# Substitutions in a nanobody against acyl carrier protein

The target is acyl carrier protein from Gammaproteobacteria.

Target sequence: MKEREEILTAIKEIMVEMFEMDEQAITLEARLYEDLDFDSIDAVDMIVRLKEMTGKAIKAEDFKTARTIGDVVEAVYKMLNG

Starting nanobody, numbered sequentially along the chain: QVQLQESGGGLVQPGGSLRLSCAASGFFFKHHQMHWVRQAPEKGLEWVSTIRRRGGITYYKDSVKGRFTVSRDNAKNTLYLQMNSLKPEDAAQYYCARAGLWLGNPDHFIYRGQGTQVTVSS

Nothing here is measured: every structure and outcome is a computed prediction.

## Arginine 53 to phenylalanine

The binder's Arg53, in CDR2, forms a salt bridge with target Asp42, hydrogen-bonds to the backbones of Phe19 and Asp37, and touches Glu20 and Met21. With phenylalanine, the design is a far poorer predicted binder than the start. No reliable pose emerges, probably because the ring supplies neither charge nor hydrogen-bond donors.

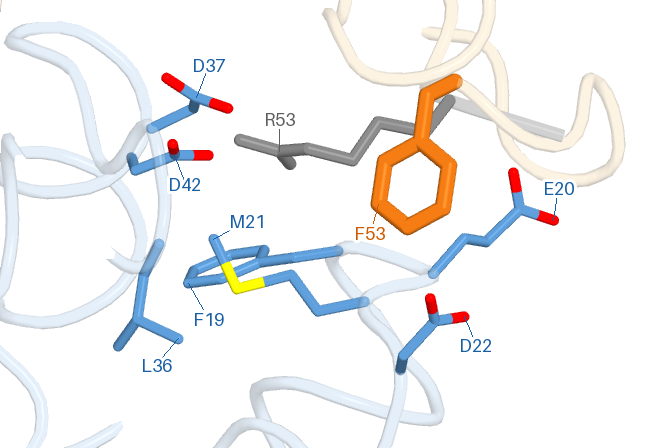
Arginine 53 (gray) to phenylalanine (orange), overlaid on the earlier pose, with target Phe19, Asp37 and Asp42 in blue. Here and below, any dashes link polar atoms that lie close in one sampled model; the text counts only contacts that most of the models share.

## Arginine 53 to serine

The same arginine, paired with target Asp42, gives way to a small polar residue. This design underperforms the start in silico and cannot be placed with confidence. Serine can hydrogen-bond, but is uncharged and presumably too short to reach arginine's partners.

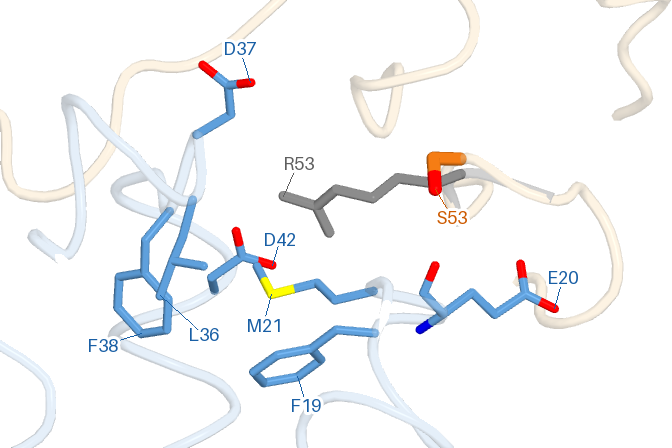
Arginine 53 to serine, overlaid on the earlier pose, near target Phe19, Asp37 and Asp42.

## Glutamine 33 to lysine, arginines 52 and 53 to tyrosine, arginine 54 to asparagine

Gln33 in CDR1 hydrogen-bonds to target Asp39 and Asp42, while the CDR2 arginines form salt bridges with target Asp22, Asp42 and Asp45. The design comes out far behind in the prediction, with no dependable pose. Losing those charge pairs is a plausible cause, though no substitution is isolated.

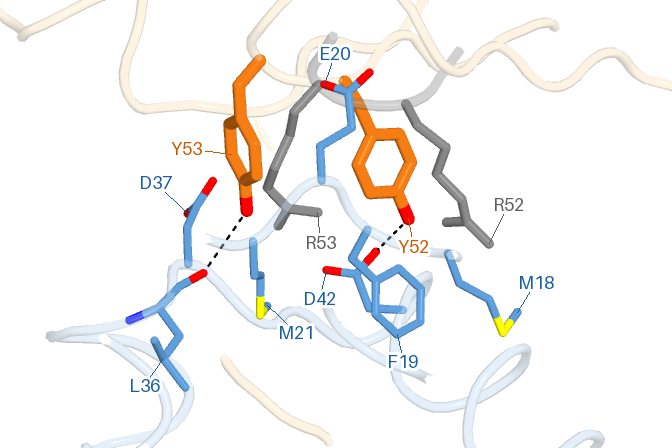
Arginines 52 and 53 to tyrosine, beside target Phe19, Glu20 and Asp42.

## Glutamine 33 to arginine

Besides bonding to target Asp39 and Asp42, the binder's Gln33 lies against target Ile41. Arginine here underperforms badly in silico, leaving the pose uncertain. Its charge should suit the aspartates, so the trouble may be its extra length.

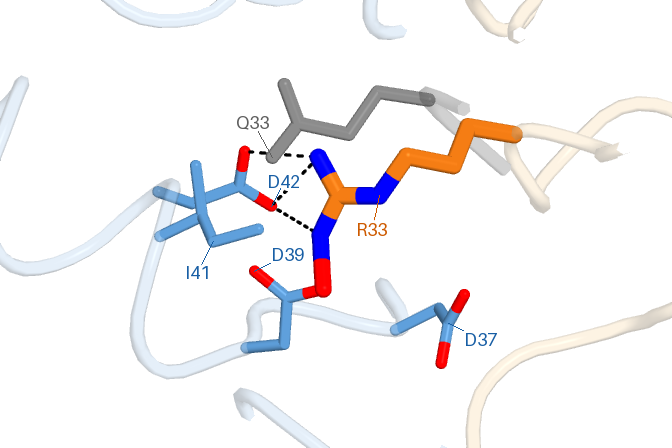
Glutamine 33 to arginine, among target Asp39, Ile41 and Asp42.

## Leucine 101 to proline

Leu101 in CDR3 rests against target Tyr33. Proline gives a far better predicted binder, which becomes the current lead. It keeps that contact, and binder His31 now touches target Asp37. Proline restricts the backbone and may steady a useful loop shape, although the contacts alone hardly explain so large a gain.

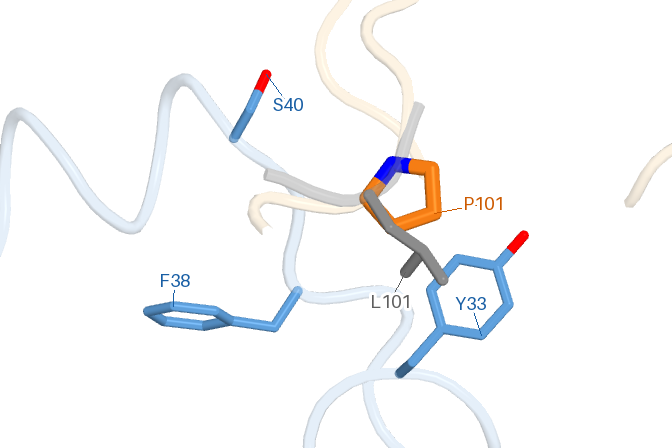
Leucine 101 to proline, with target Tyr33, Phe38 and Ser40.

## Arginine 52 to lysine

In the current lead, Arg52 pairs with target Asp45, hydrogen-bonds to the Met18 backbone and touches Phe19 and Glu20. Lysine comes out ahead in the prediction and is carried forward. It retains only the Asp45 salt bridge and the Glu20 contact, but the backbone of binder Ile57 gains a hydrogen bond to target Glu20, and binder Ala99 meets target Ile41. The slimmer cation may let its neighbours settle closer.

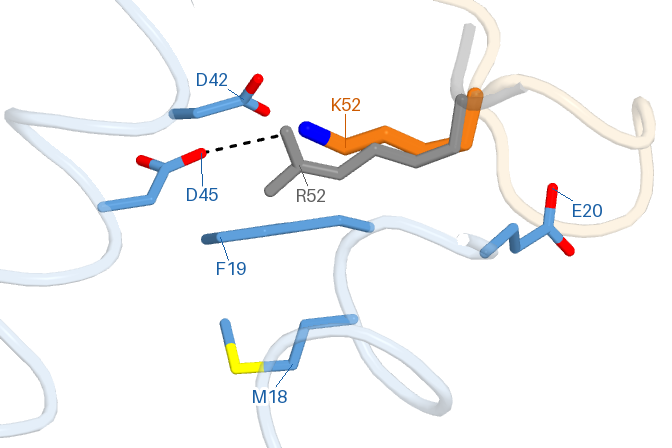
Arginine 52 to lysine, near target Met18, Glu20 and Asp45.

## Arginine 54 to asparagine

Here the binder's Arg54 touches target Glu20 and bonds to it through its own backbone. The design is a poorer predicted binder than the current lead. Asparagine keeps both interactions, so contacts do not explain the drop; weaker attraction to this acidic loop might.

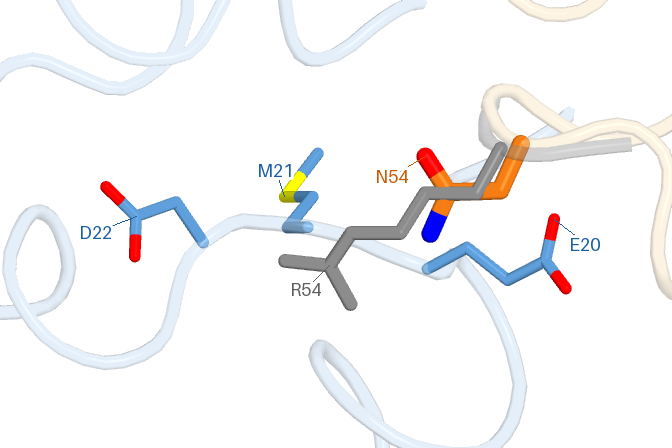
Arginine 54 to asparagine, beside target Glu20, Met21 and Asp22.

## Glutamine 33 to tryptophan, lysine 52 to asparagine, arginine 54 to leucine, glycine 55 to tyrosine

Binder Gln33 bonds to target Asp39 and Asp42, Lys52 pairs with target Asp45, and the backbones of Arg54 and Gly55 hold target Glu20. This combination falls far behind in the prediction, without a credible pose. Added bulk and lost charge could both contribute.

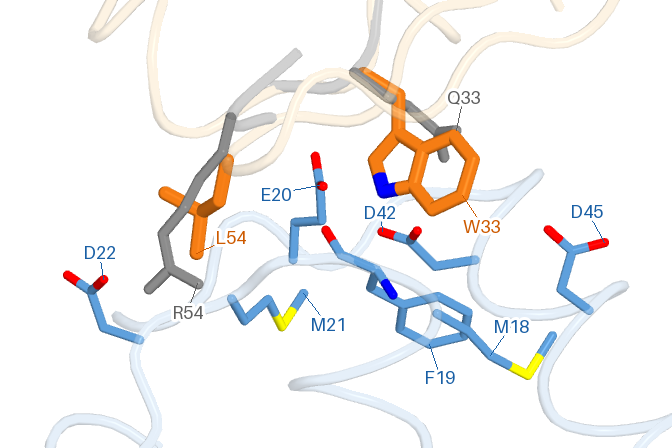
Glutamine 33 to tryptophan and arginine 54 to leucine, overlaid on the earlier pose, with target Glu20 and Asp42.

## Histidine 32 to lysine

His32 in CDR1 leans on target Asp37. In silico, lysine underperforms the current lead by a wide margin. Yet it adds a salt bridge to Asp37 and a hydrogen bond to that residue's backbone. Binder Arg53 also gains packing against target Phe19, while binder Ala99 loses target Ile41. These changes do not account for the result: a new salt bridge guarantees nothing.

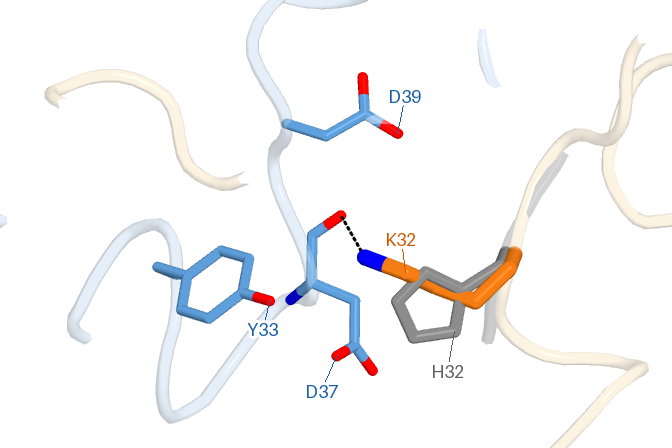
Histidine 32 to lysine, with target Tyr33, Asp37 and Asp39.

## Tryptophan 102 to phenylalanine

Trp102 in CDR3 spreads over target Leu32, Phe38, Asp39, Ala43 and Phe63. The design comes out about level in the prediction, and the current lead keeps tryptophan. Phenylalanine reaches only Phe38 and Ala43, suggesting that a smaller ring suffices on this largely hydrophobic patch.

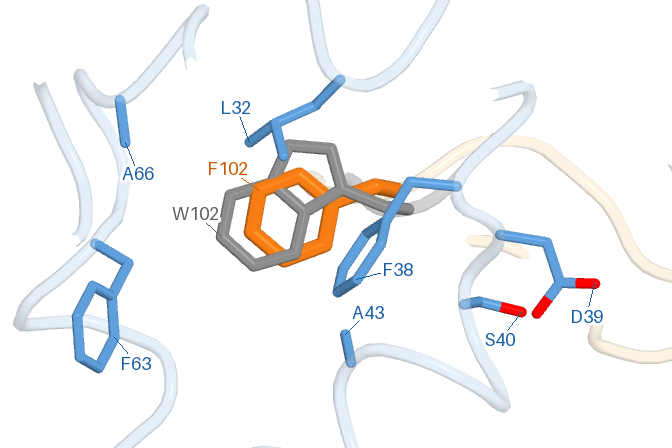
Tryptophan 102 to phenylalanine, near target Phe38, Ala43 and Phe63.

## Glutamine 33 to lysine, arginine 54 to asparagine, proline 101 to glycine, histidine 108 to aspartate

The replaced residues contact, respectively, the target's Asp39 and Asp42 region, Glu20, Tyr33, and Ser40 with Ile41. The result is a far poorer predicted binder whose placement is unresolved. Asparagine 54 is already unfavorable alone, and aspartate may add repulsion from the acidic target.

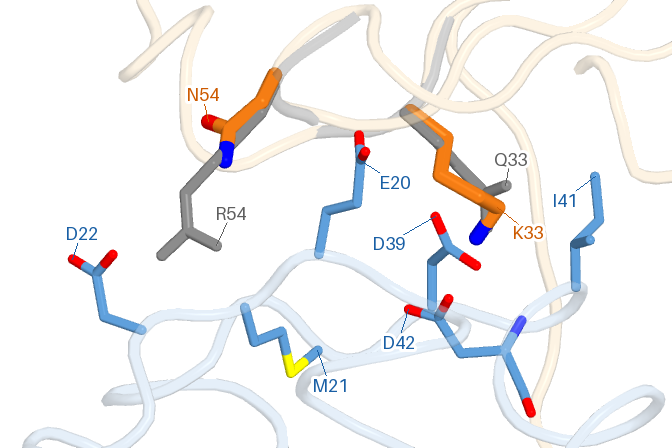
Glutamine 33 to lysine and arginine 54 to asparagine, overlaid on the earlier pose, with target Glu20, Asp39 and Asp42.

## Histidine 31 and glutamine 33 to lysine, alanine 99 and proline 101 to glycine

In CDR1, His31 bonds to target Asp37 and Gln33 to target Asp39 and Asp42; the CDR3 pair touches target Tyr33, Asp39 and Ile41. The design underperforms heavily in silico and has no trustworthy pose. The glycines may loosen CDR3, and lysine may fit position 33 poorly.

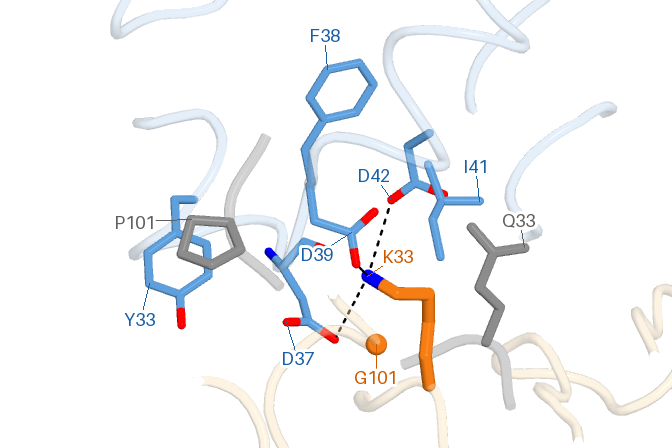
Glutamine 33 to lysine and proline 101 to glycine, near target Tyr33, Asp39 and Asp42.

## Glycine 100 to tyrosine

Gly100 in CDR3 makes a backbone-to-backbone hydrogen bond with target Ser40. Tyrosine lands far behind in the prediction, and the complex becomes uncertain. Such a close approach probably leaves no room for a large side chain.

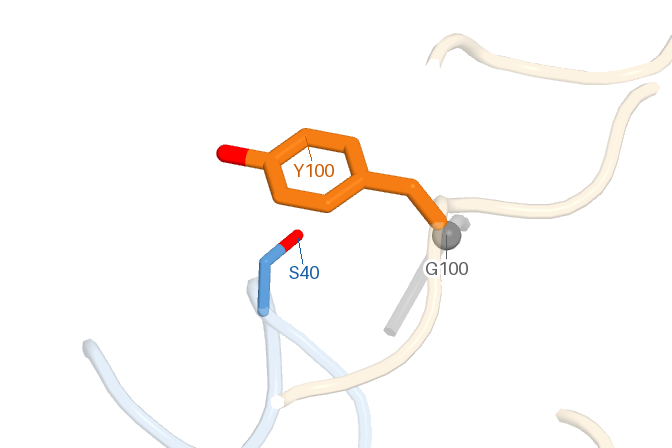
Glycine 100 to tyrosine, beside target Ser40.

## Histidine 31 and glutamine 33 to lysine, lysine 52 to arginine, arginine 54 to asparagine

The CDR1 pair bonds to target Asp37, Asp39 and Asp42, and the CDR2 pair engages target Asp45 and Glu20. This is a much poorer predicted binder, lacking a reliable pose. Arginine 52 and asparagine 54 are each disfavored in single comparisons; the new lysines' share is unknown.

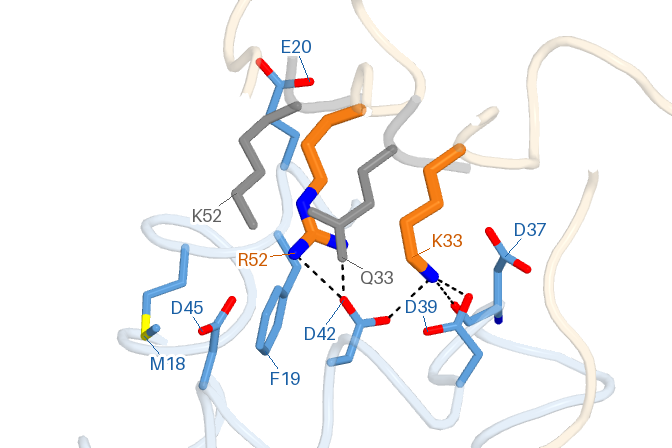
Lysine 52 to arginine and glutamine 33 to lysine, with target Asp39, Asp42 and Asp45.

## Histidine 31 to arginine, isoleucine 57 to histidine, proline 101 to lysine, leucine 103 to methionine

Binder His31 bonds to target Asp37, Ile57 contacts target Met18 and Glu20, Pro101 meets target Tyr33, and Leu103 only grazes target Lys64. The design outperforms the current lead in silico and replaces it.

Binder Arg31 forms a salt bridge with target Asp37 and hydrogen-bonds to the Glu34 and Asp35 backbones. Binder His57 trades target Met18 for Glu17 and adds a hydrogen bond to Glu20. In CDR3, Lys101 still touches target Tyr33, Met103 makes no lasting contact, and Trp102 gains target Ala60. The new polar bonds plausibly help, but no single substitution can take the credit.

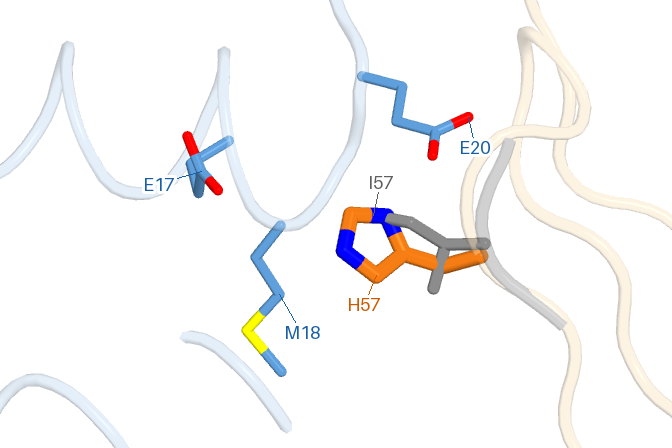
Isoleucine 57 to histidine, near target Glu17, Met18 and Glu20.

## Arginine 31 to glutamate, glutamine 33 to histidine, glycine 56 to tyrosine, phenylalanine 109 to serine

Binder Arg31 and Gln33 engage target Asp37, Asp39 and Asp42, the Gly56 backbone bonds to target Glu20, and Phe109 covers target Ile41. The design comes out far behind in the prediction, with no clear placement. Charge repulsion, crowding and lost hydrophobic packing are all possible causes.

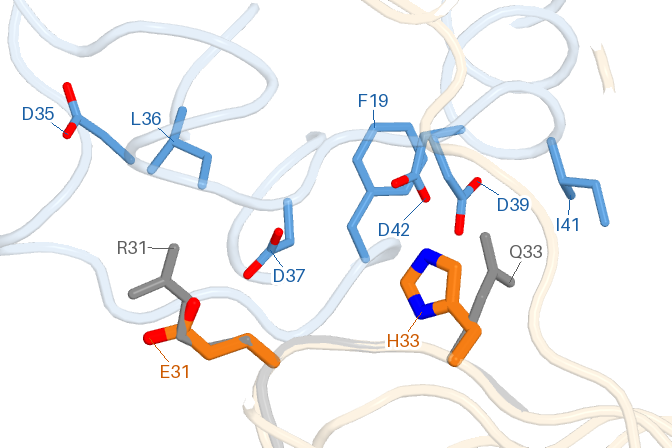
Glutamine 33 to histidine and arginine 31 to glutamate, overlaid on the earlier pose, with target Asp37, Asp39 and Asp42.

## Arginine 31 to asparagine, histidine 32 to glutamate, arginine 53 to tyrosine, arginine 54 to phenylalanine

In the current lead these arginines pair with target Asp37, Asp42 and Asp22 respectively, and His32 touches target Asp37. The design greatly underperforms in silico and yields no convincing pose, probably because it strips positive charge and adds a carboxylate facing an acidic surface.

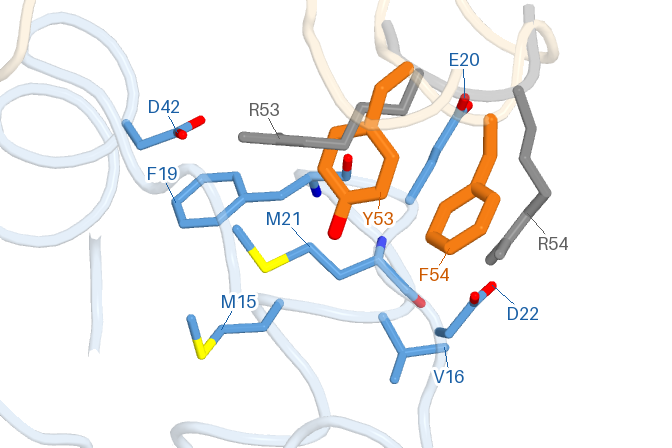
Arginine 53 to tyrosine and arginine 54 to phenylalanine, overlaid on the earlier pose, near target Glu20, Asp22 and Asp42.

## What the predictions favor

The best design carries Arg31, Lys52, His57, Lys101 and Met103. It is a far better predicted binder than the start, with a confidently modelled interface.

Final sequence: QVQLQESGGGLVQPGGSLRLSCAASGFFFKRHQMHWVRQAPEKGLEWVSTIKRRGGHTYYKDSVKGRFTVSRDNAKNTLYLQMNSLKPEDAAQYYCARAGKWMGNPDHFIYRGQGTQVTVSS

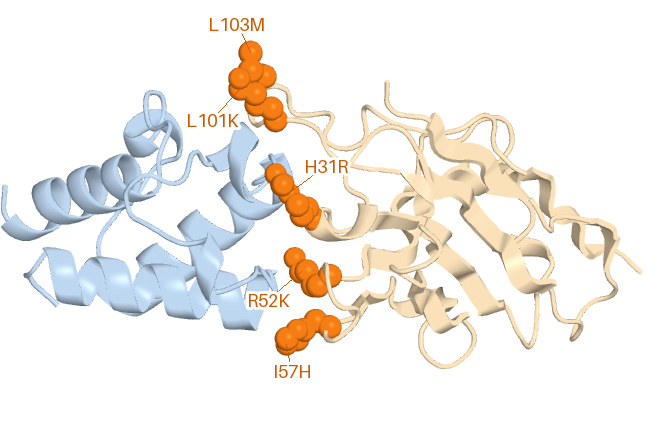
The final complex, with the target pale blue, the binder pale orange and side chains that differ from the start as orange spheres.

The predictions favor precisely placed positive charge: binder Arg53 against target Asp42, lysine over arginine at 52 against target Asp45, and Arg54 beside the target's Glu20 loop. Binder Arg31 and His57 add polar contacts, though they are supported only as part of a group. Position 33 favors glutamine, bonding to target Asp39 and Asp42.

In CDR3, the favored residues are glycine at 100 against target Ser40 and either tryptophan or phenylalanine at 102. At 101, proline is preferred to leucine, while lysine is accommodated in combination. Binder His35, Ala99, His108 and Phe109 surround target Ile41, although none is tested alone.

The predictions argue against removing CDR2's positive charges, putting bulk at position 100, and adding cations indiscriminately: lysine at 32 and arginine at 33 both fare badly despite the aspartates beside them.